Substitutions in a nanobody directed at Ecm15p

The surface covered by this nanobody lay across strands, helices and adjoining loops of Ecm15p (ExtraCellular Mutant) from Desulfurella. It presented a mixture of aliphatic side chains, small polar groups and a few basic residues.

Target sequence: MAVCGITVIPIGTSSPSVSACIAKVVSLIKESSFKVMPTPIGTAIEGELEEILKLIPKVRDTIYSEGLNRVVMNVYIDERNDKQLTLKGKMESLENKLGGKV

Starting nanobody: EVQLLESGGGLVQPGGSLRLSCAASGFTFSFYAMSWVRQAPGKGPEWVSAIIFDGSDTDYADSVKGRFTISRDNSKNTLYLQMNSLRAEDTAVYYCAKYGQPFIDYKDYRGQGTLVTVSS

Folding the sequences together gives this model.
């Protein structure tokens, strides 16, 4: 089980049209069985790493279907084989690394 | 609540320069990619530039490449657009915009805009 933080930045959308692209990405992720949690630093996804990785090009394809030619995605992957990670525990670690701000 | 306040617009002659600022509040600015969008009179909105959250990568519409520079100062929660070699076709209201993220926020956010007029 891995915990992944994902951000999606569709480049070239005229504001305020960004929401249409993002809404389609939300629909795509909802078709999966991943446990999903919104966070201050992005969308956190818990699941098997191999399955999460299959999601990434589908997100890209969704953005391109809206007529864009560039997408920037940040994917943070945290996995260990000696303990089970959880979204709750990972969120506390990420907040500590950011200095408990905001 | 997300607030974006653009400033620095005004009247400038062709070939001139302006620097736009966007003061951001109500969210953790350093976590989000930002963009500039402009809207000329009687036209639809046009994407101008984008910058990722740490400023390490930027992109521009072809119409402004080489003339405009997007930047950000995360310590001041401020986005900038340096506009050089301005042309009459750059006349527009310029908006600062925040990118949304899946399951967090996918509404379009922009400020009220700042007017840039390029005229002799």

All structures and binding effects described here were computed, and none was measured at the bench. Residues are numbered sequentially along each chain, without an antibody numbering scheme. Each mutant was made from the running best and compared with it.

The first mutant changed glycine 100 to proline in CDR3, the nanobody's third binding loop. The starting design had no reliably modelled complex, so the contacts of Gly100 were unknown. In the calculations, the substitution appeared to boost binding greatly. Pro100 rested against the target's helical residues Val18 and Ser19. Proline restricts a backbone that glycine leaves flexible, and it probably steadied the loop while adding nonpolar surface. This mutant became the running best.

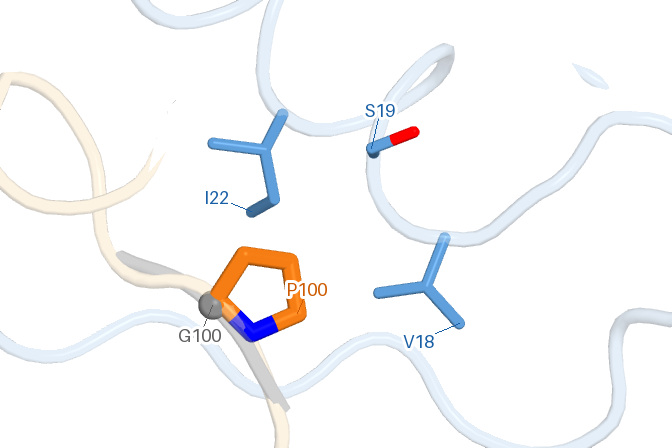
Glycine 100 to proline, with the old residue gray, the new one orange, and target residues Val18, Ser19 and Ile22 blue. Throughout, dashed lines are the polar contacts of just the one model drawn; the text goes by what most predictions agree on, which may be fewer bonds.

Aspartate 108 to serine altered a CDR3 residue that hydrogen bonded to target Ser17 and to both the side chain and backbone of Ser19. The predicted outcome was a large loss. Ser108 made only a backbone hydrogen bond to Ser19, and new contacts from the binder's Thr58 and Tyr106 did not compensate. Serine was probably a poor replacement for a carboxylate able to accept several hydrogen bonds at once.

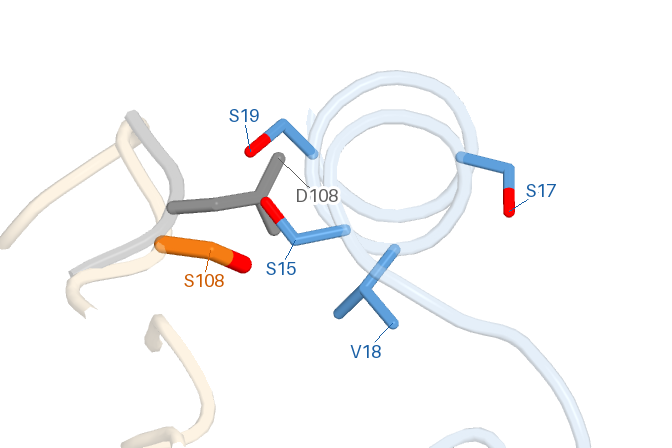
Aspartate 108 to serine, beside target Ser15, Ser17, Val18 and Ser19.

Proline 102 to phenylalanine enlarged a CDR3 residue that lay against target Val8, Ile22 and Val25 and made a backbone hydrogen bond to Thr43. The expectation from modelling was much weaker binding. No dependable complex emerged, suggesting that the site needed proline's compactness, its rigidity or both.

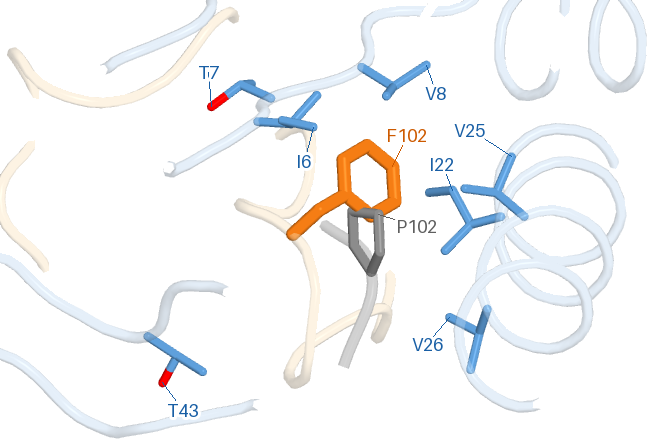
Proline 102 to phenylalanine, among target Val8, Ile22, Val25 and Thr43.

Proline 102 to tryptophan replaced the same ring, again beside the target's valines and isoleucine. According to the prediction, it severely compromised binding. The nanobody could not be placed with confidence, plausibly because the indole was too large for the space.

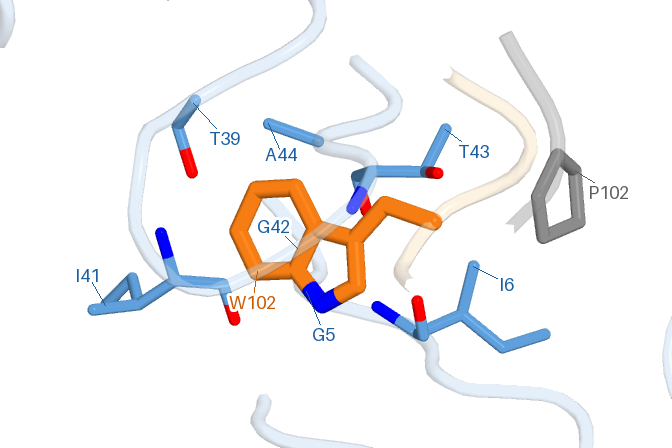
Proline 102 to tryptophan, laid onto the earlier design's pose near target Thr39, Ile41, Gly42 and Thr43.

A double mutant combined aspartate 59 to tryptophan in CDR2 with phenylalanine 103 to leucine in CDR3. Asp59 had touched target Ile11 and formed a salt bridge with Arg70, while Phe103 had covered target Val26, Ile29, Lys30, Val36 and Thr43. Against the running best, the computed result was a large loss, with no trustworthy structure. Removing the charge pair or shrinking the hydrophobic side chain could each have been responsible.

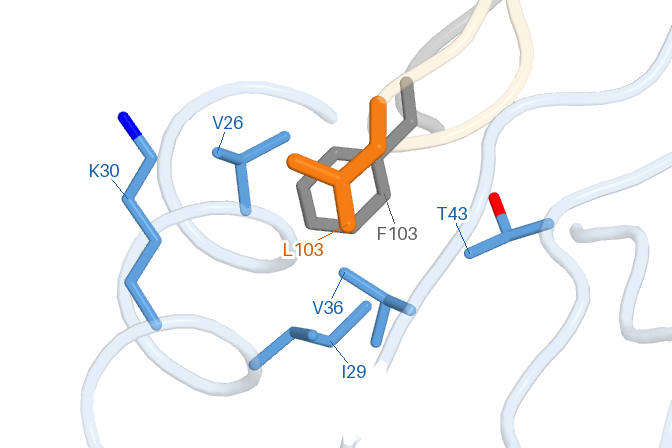
Phenylalanine 103 to leucine, with target Val26, Ile29, Lys30, Val36 and Thr43.

Glutamine 101 to tryptophan replaced a CDR3 side chain that leaned on target Thr7 and hydrogen bonded to the backbone of Val8. Binding was expected to weaken sharply. The complex was too uncertain to read, but a bulky indole seemed unlikely to reproduce the bond between a slender amide and a strand.

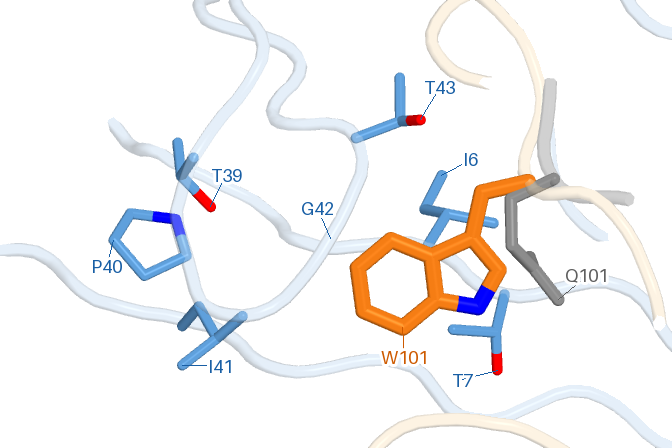
Glutamine 101 to tryptophan, near target Ile6, Thr7 and Thr39 through Thr43.

Tyrosine 99 to tryptophan changed a CDR3 residue that contacted target Ile9, Pro10 and Val18 and hydrogen bonded to the Pro10 backbone. In the model, this appeared to compromise binding badly. No convincing arrangement was found, perhaps because the wider ring system did not fit against the strand.

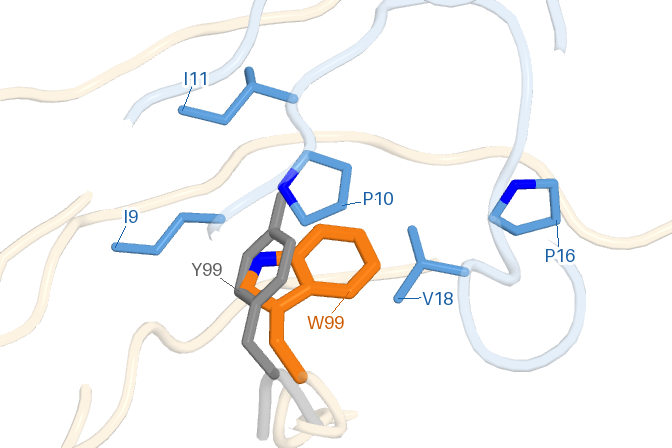
Tyrosine 99 to tryptophan, beside target Ile9, Pro10, Ile11 and Val18.

Phenylalanine 53 to glutamine affected a CDR2 residue that only grazed target Asn74. The predicted outcome was a gain. Gln53 made faint contact with target Thr7, Ile9 and Asn74, too little to explain the improvement, although a polar group may have suited this loosely packed position. The mutant became the running best, carrying Pro100 and Gln53.

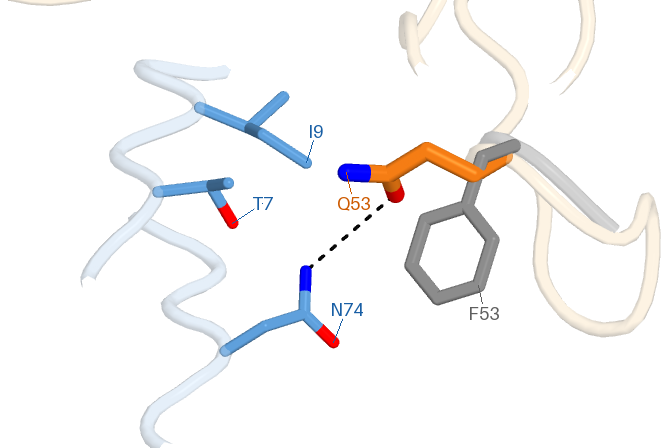
Phenylalanine 53 to glutamine, near target Thr7, Ile9 and Asn74.

Aspartate 57 to serine, in CDR2, was paired with phenylalanine 103 to asparagine. Asp57 had formed a salt bridge with target Arg70, and Phe103 had occupied the patch around target Val26 and Ile29. The pair was expected to weaken binding greatly. Ser57 held Arg70 by a hydrogen bond instead, and Asn103 left the patch for target Thr39, bonding to its backbone. Both the lost charge and the lost nonpolar packing may have contributed.

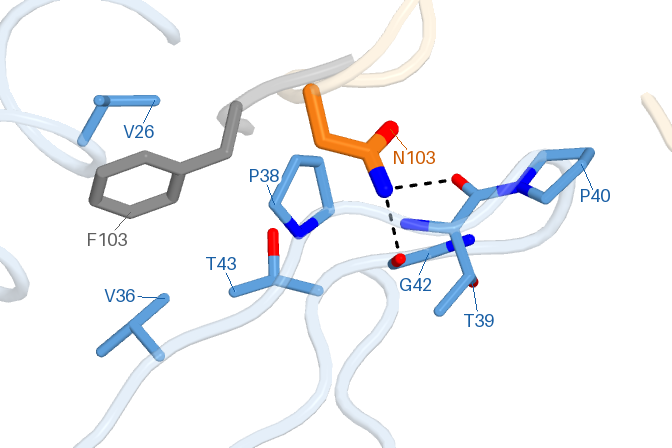
Phenylalanine 103 to asparagine, with target Val26, Val36, Thr39 and Thr43.

Lysine 107 to histidine changed a CDR3 residue that merely brushed target Ser19. By the calculations, the substitution appeared to be about neutral. His107 touched Ser19 just as lightly, suggesting that this position contributed little. The running best kept lysine.

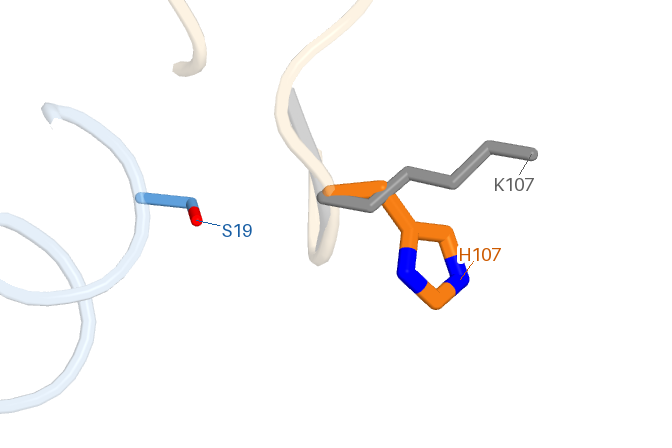
Lysine 107 to histidine, beside target Ser19.

Threonine 58 to tryptophan, in CDR2, came together with tyrosine 99 to isoleucine. Thr58 had scarcely reached target Arg70, whereas Tyr99 had engaged target Ile9, Pro10 and Val18. Relative to the running best, the computed outcome was a gain. Trp58 made a backbone hydrogen bond to Arg70, Ile99 retained only the Ile9 contact, and the binder's Ile52 now also met Ile9. The tyrosine's hydrogen bond was thus dispensable in this setting. A smaller residue at 99 may have let CDR2 settle closer, but neither substitution could be credited alone. Both joined Pro100 and Gln53 in the running best.

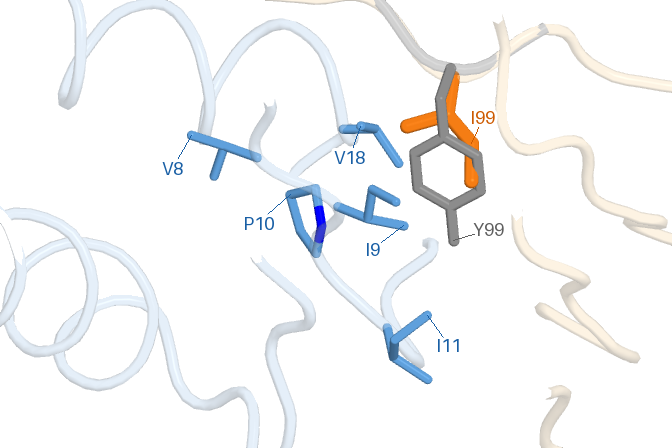
Tyrosine 99 to isoleucine, with target Val8 through Ile11 and Val18.

Phenylalanine 103 to methionine exchanged the ring lying across target Val26, Ile29, Lys30, Val36 and Thr43 for a flexible nonpolar chain. The expectation was weaker binding. Met103 preserved most of these contacts but no longer reached Val36. This single substitution suggested that the patch rewarded the breadth and stiffness of the ring as well as its hydrophobicity.

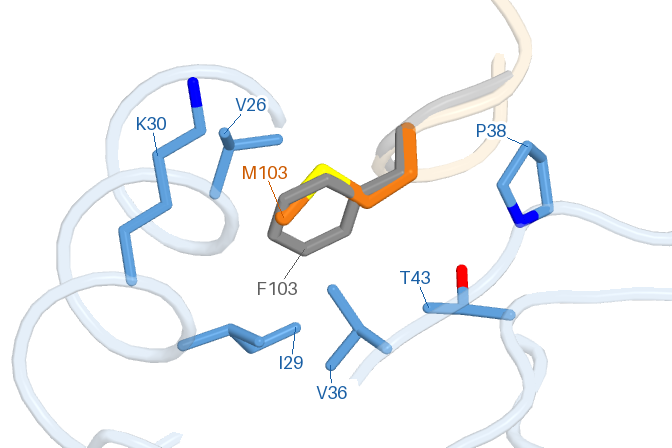
Phenylalanine 103 to methionine, among target Val26, Ile29, Lys30, Val36 and Thr43.

Aspartate 108 to leucine put a hydrocarbon in place of the carboxylate bonded to target Ser17 and Ser19. As modelled, it appeared to compromise binding severely. Leu108 lay against target Pro16, and the hydrogen bonds were gone. Some packing was gained elsewhere, but the binder's framework residue Pro45 lost its backbone bond to target Ser14. As with serine at this position, the likely cause was the broken polar network.

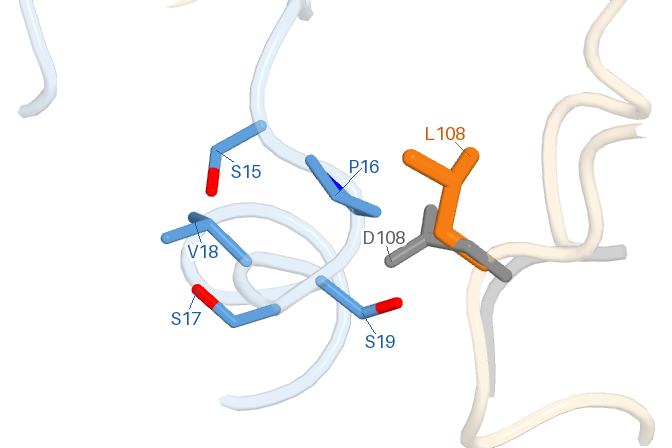
Aspartate 108 to leucine, beside target Ser15 through Ser19.

Proline 102 to phenylalanine was then combined with isoleucine 104 to asparagine, also in CDR3. Pro102 had sat among target Val8, Ile22 and Val25, and Ile104 against target Pro38 and Gly42. The predicted result was a large loss. Phe102 lay outside the proline's site, on target Pro40, Ile41 and Gly42, while Asn104 hardly touched Pro38. The displacement fitted the idea of a site too small for phenylalanine, although the share due to Asn104 remained unknown.

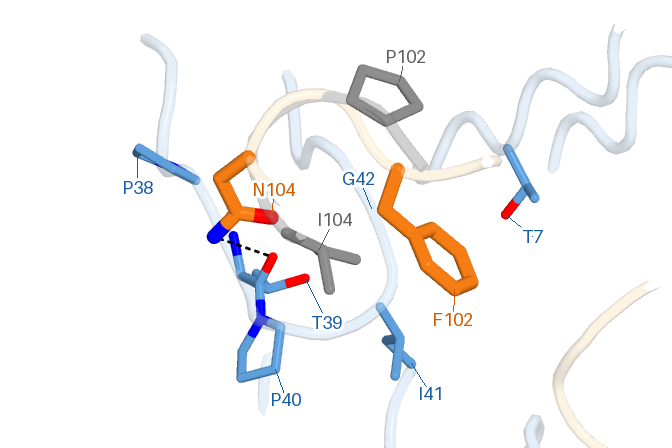
Proline 102 to phenylalanine and isoleucine 104 to asparagine, with the old binder laid onto the new pose near target Thr7 and Pro38 through Gly42.

The same two residues, with the same initial contacts, were changed by proline 102 to leucine and isoleucine 104 to phenylalanine. Binding was expected to be far weaker. Leu102 kept target Val8, Val25 and the backbone bond to Thr43 but lost Ile22, and Phe104 found no lasting partner. The binder's Gln101 also lost its bond to Val8. Either larger residue might have disturbed the seating of the loop.

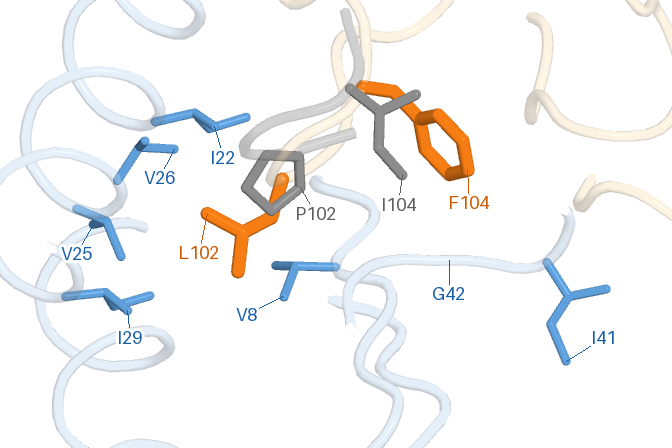
Proline 102 to leucine and isoleucine 104 to phenylalanine, with target Val8, Ile22, Val25, Ile41 and Gly42.

Glutamine 101 to asparagine shortened by one methylene the side chain that met target Thr7 and the Val8 backbone. In the calculations, this appeared to compromise binding greatly. Asn101 only skimmed the target and made no bond to Val8. Hydrogen bonds from binder Pro102 to target Thr43 and from binder Asp108 to target Ser17 also disappeared. Taken with the tryptophan mutant, this implied a need for a narrow polar side chain with glutamine's reach.

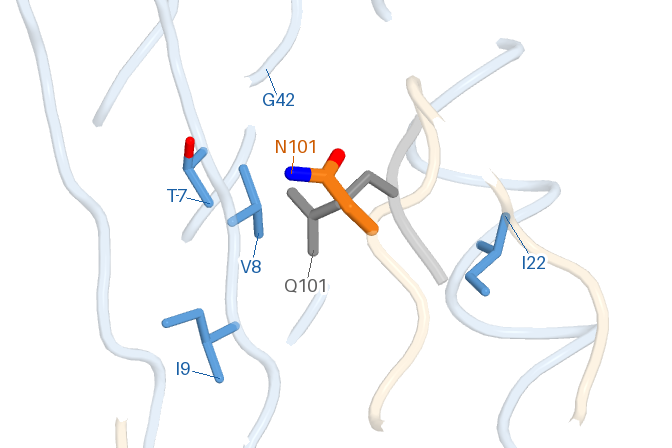
Glutamine 101 to asparagine, near target Thr7, Val8 and Gly42.

Phenylalanine 31 to asparagine replaced a CDR1 ring resting on target Pro40 and Ile41. Compared with the running best, the predicted outcome was a wash. Asn31 still touched Ile41 and hydrogen bonded to the Pro40 backbone, which may have offset the lost packing. Phe31 was retained.

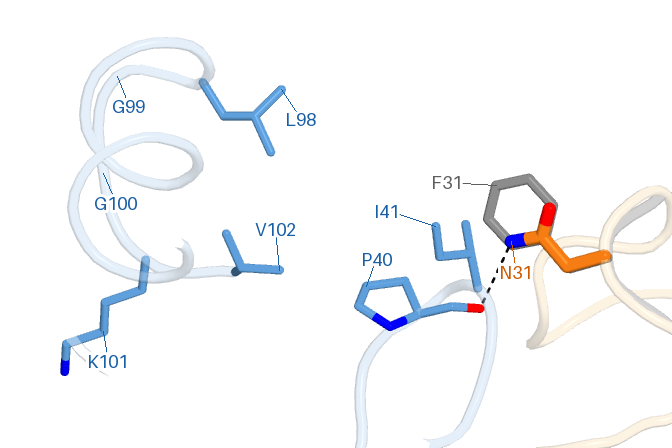
Phenylalanine 31 to asparagine, with target Pro40, Ile41 and Leu98 through Val102.

The best design overall carried Gln53, Trp58, Ile99 and Pro100. It was predicted to bind far better than the starting nanobody, through a confidently modelled interface.

Final nanobody: EVQLLESGGGLVQPGGSLRLSCAASGFTFSFYAMSWVRQAPGKGPEWVSAIIQDGSDWDYADSVKGRFTISRDNSKNTLYLQMNSLRAEDTAVYYCAKIPQPFIDYKDYRGQGTLVTVSS

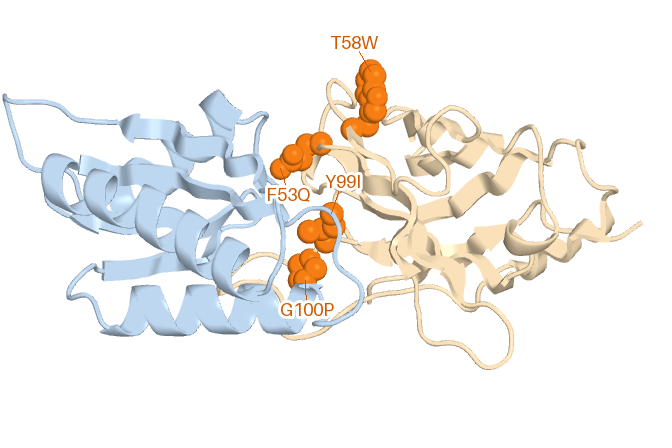
The whole final complex, with the target pale blue, the binder pale orange and the side chains that differ from the start as orange spheres.

For this target, the predictions favored an interface carried by a closely fitted CDR3. They favored proline at 100 against target Val18 and Ser19, glutamine at 101 to reach the target's Val8 backbone, and compact proline at 102 among target Val8, Ile22 and Val25. Phenylalanine was preferred at 103 to span the hydrophobic patch, and aspartate at 108 to bond with target Ser17 and Ser19. Around this core, the binder's Ile99 and Ile104 supplied aliphatic packing, while its Asp57, Asp59 and Trp58 backbone engaged target Arg70, although these roles were never isolated. Binder positions 31 and 107 tolerated the alternatives tried, and 53 did better with glutamine than with phenylalanine. The changes to avoid, on these predictions, were added bulk at 99, 101 or 102, a shorter amide at 101, and removal of the ring at 103 or the carboxylate at 108.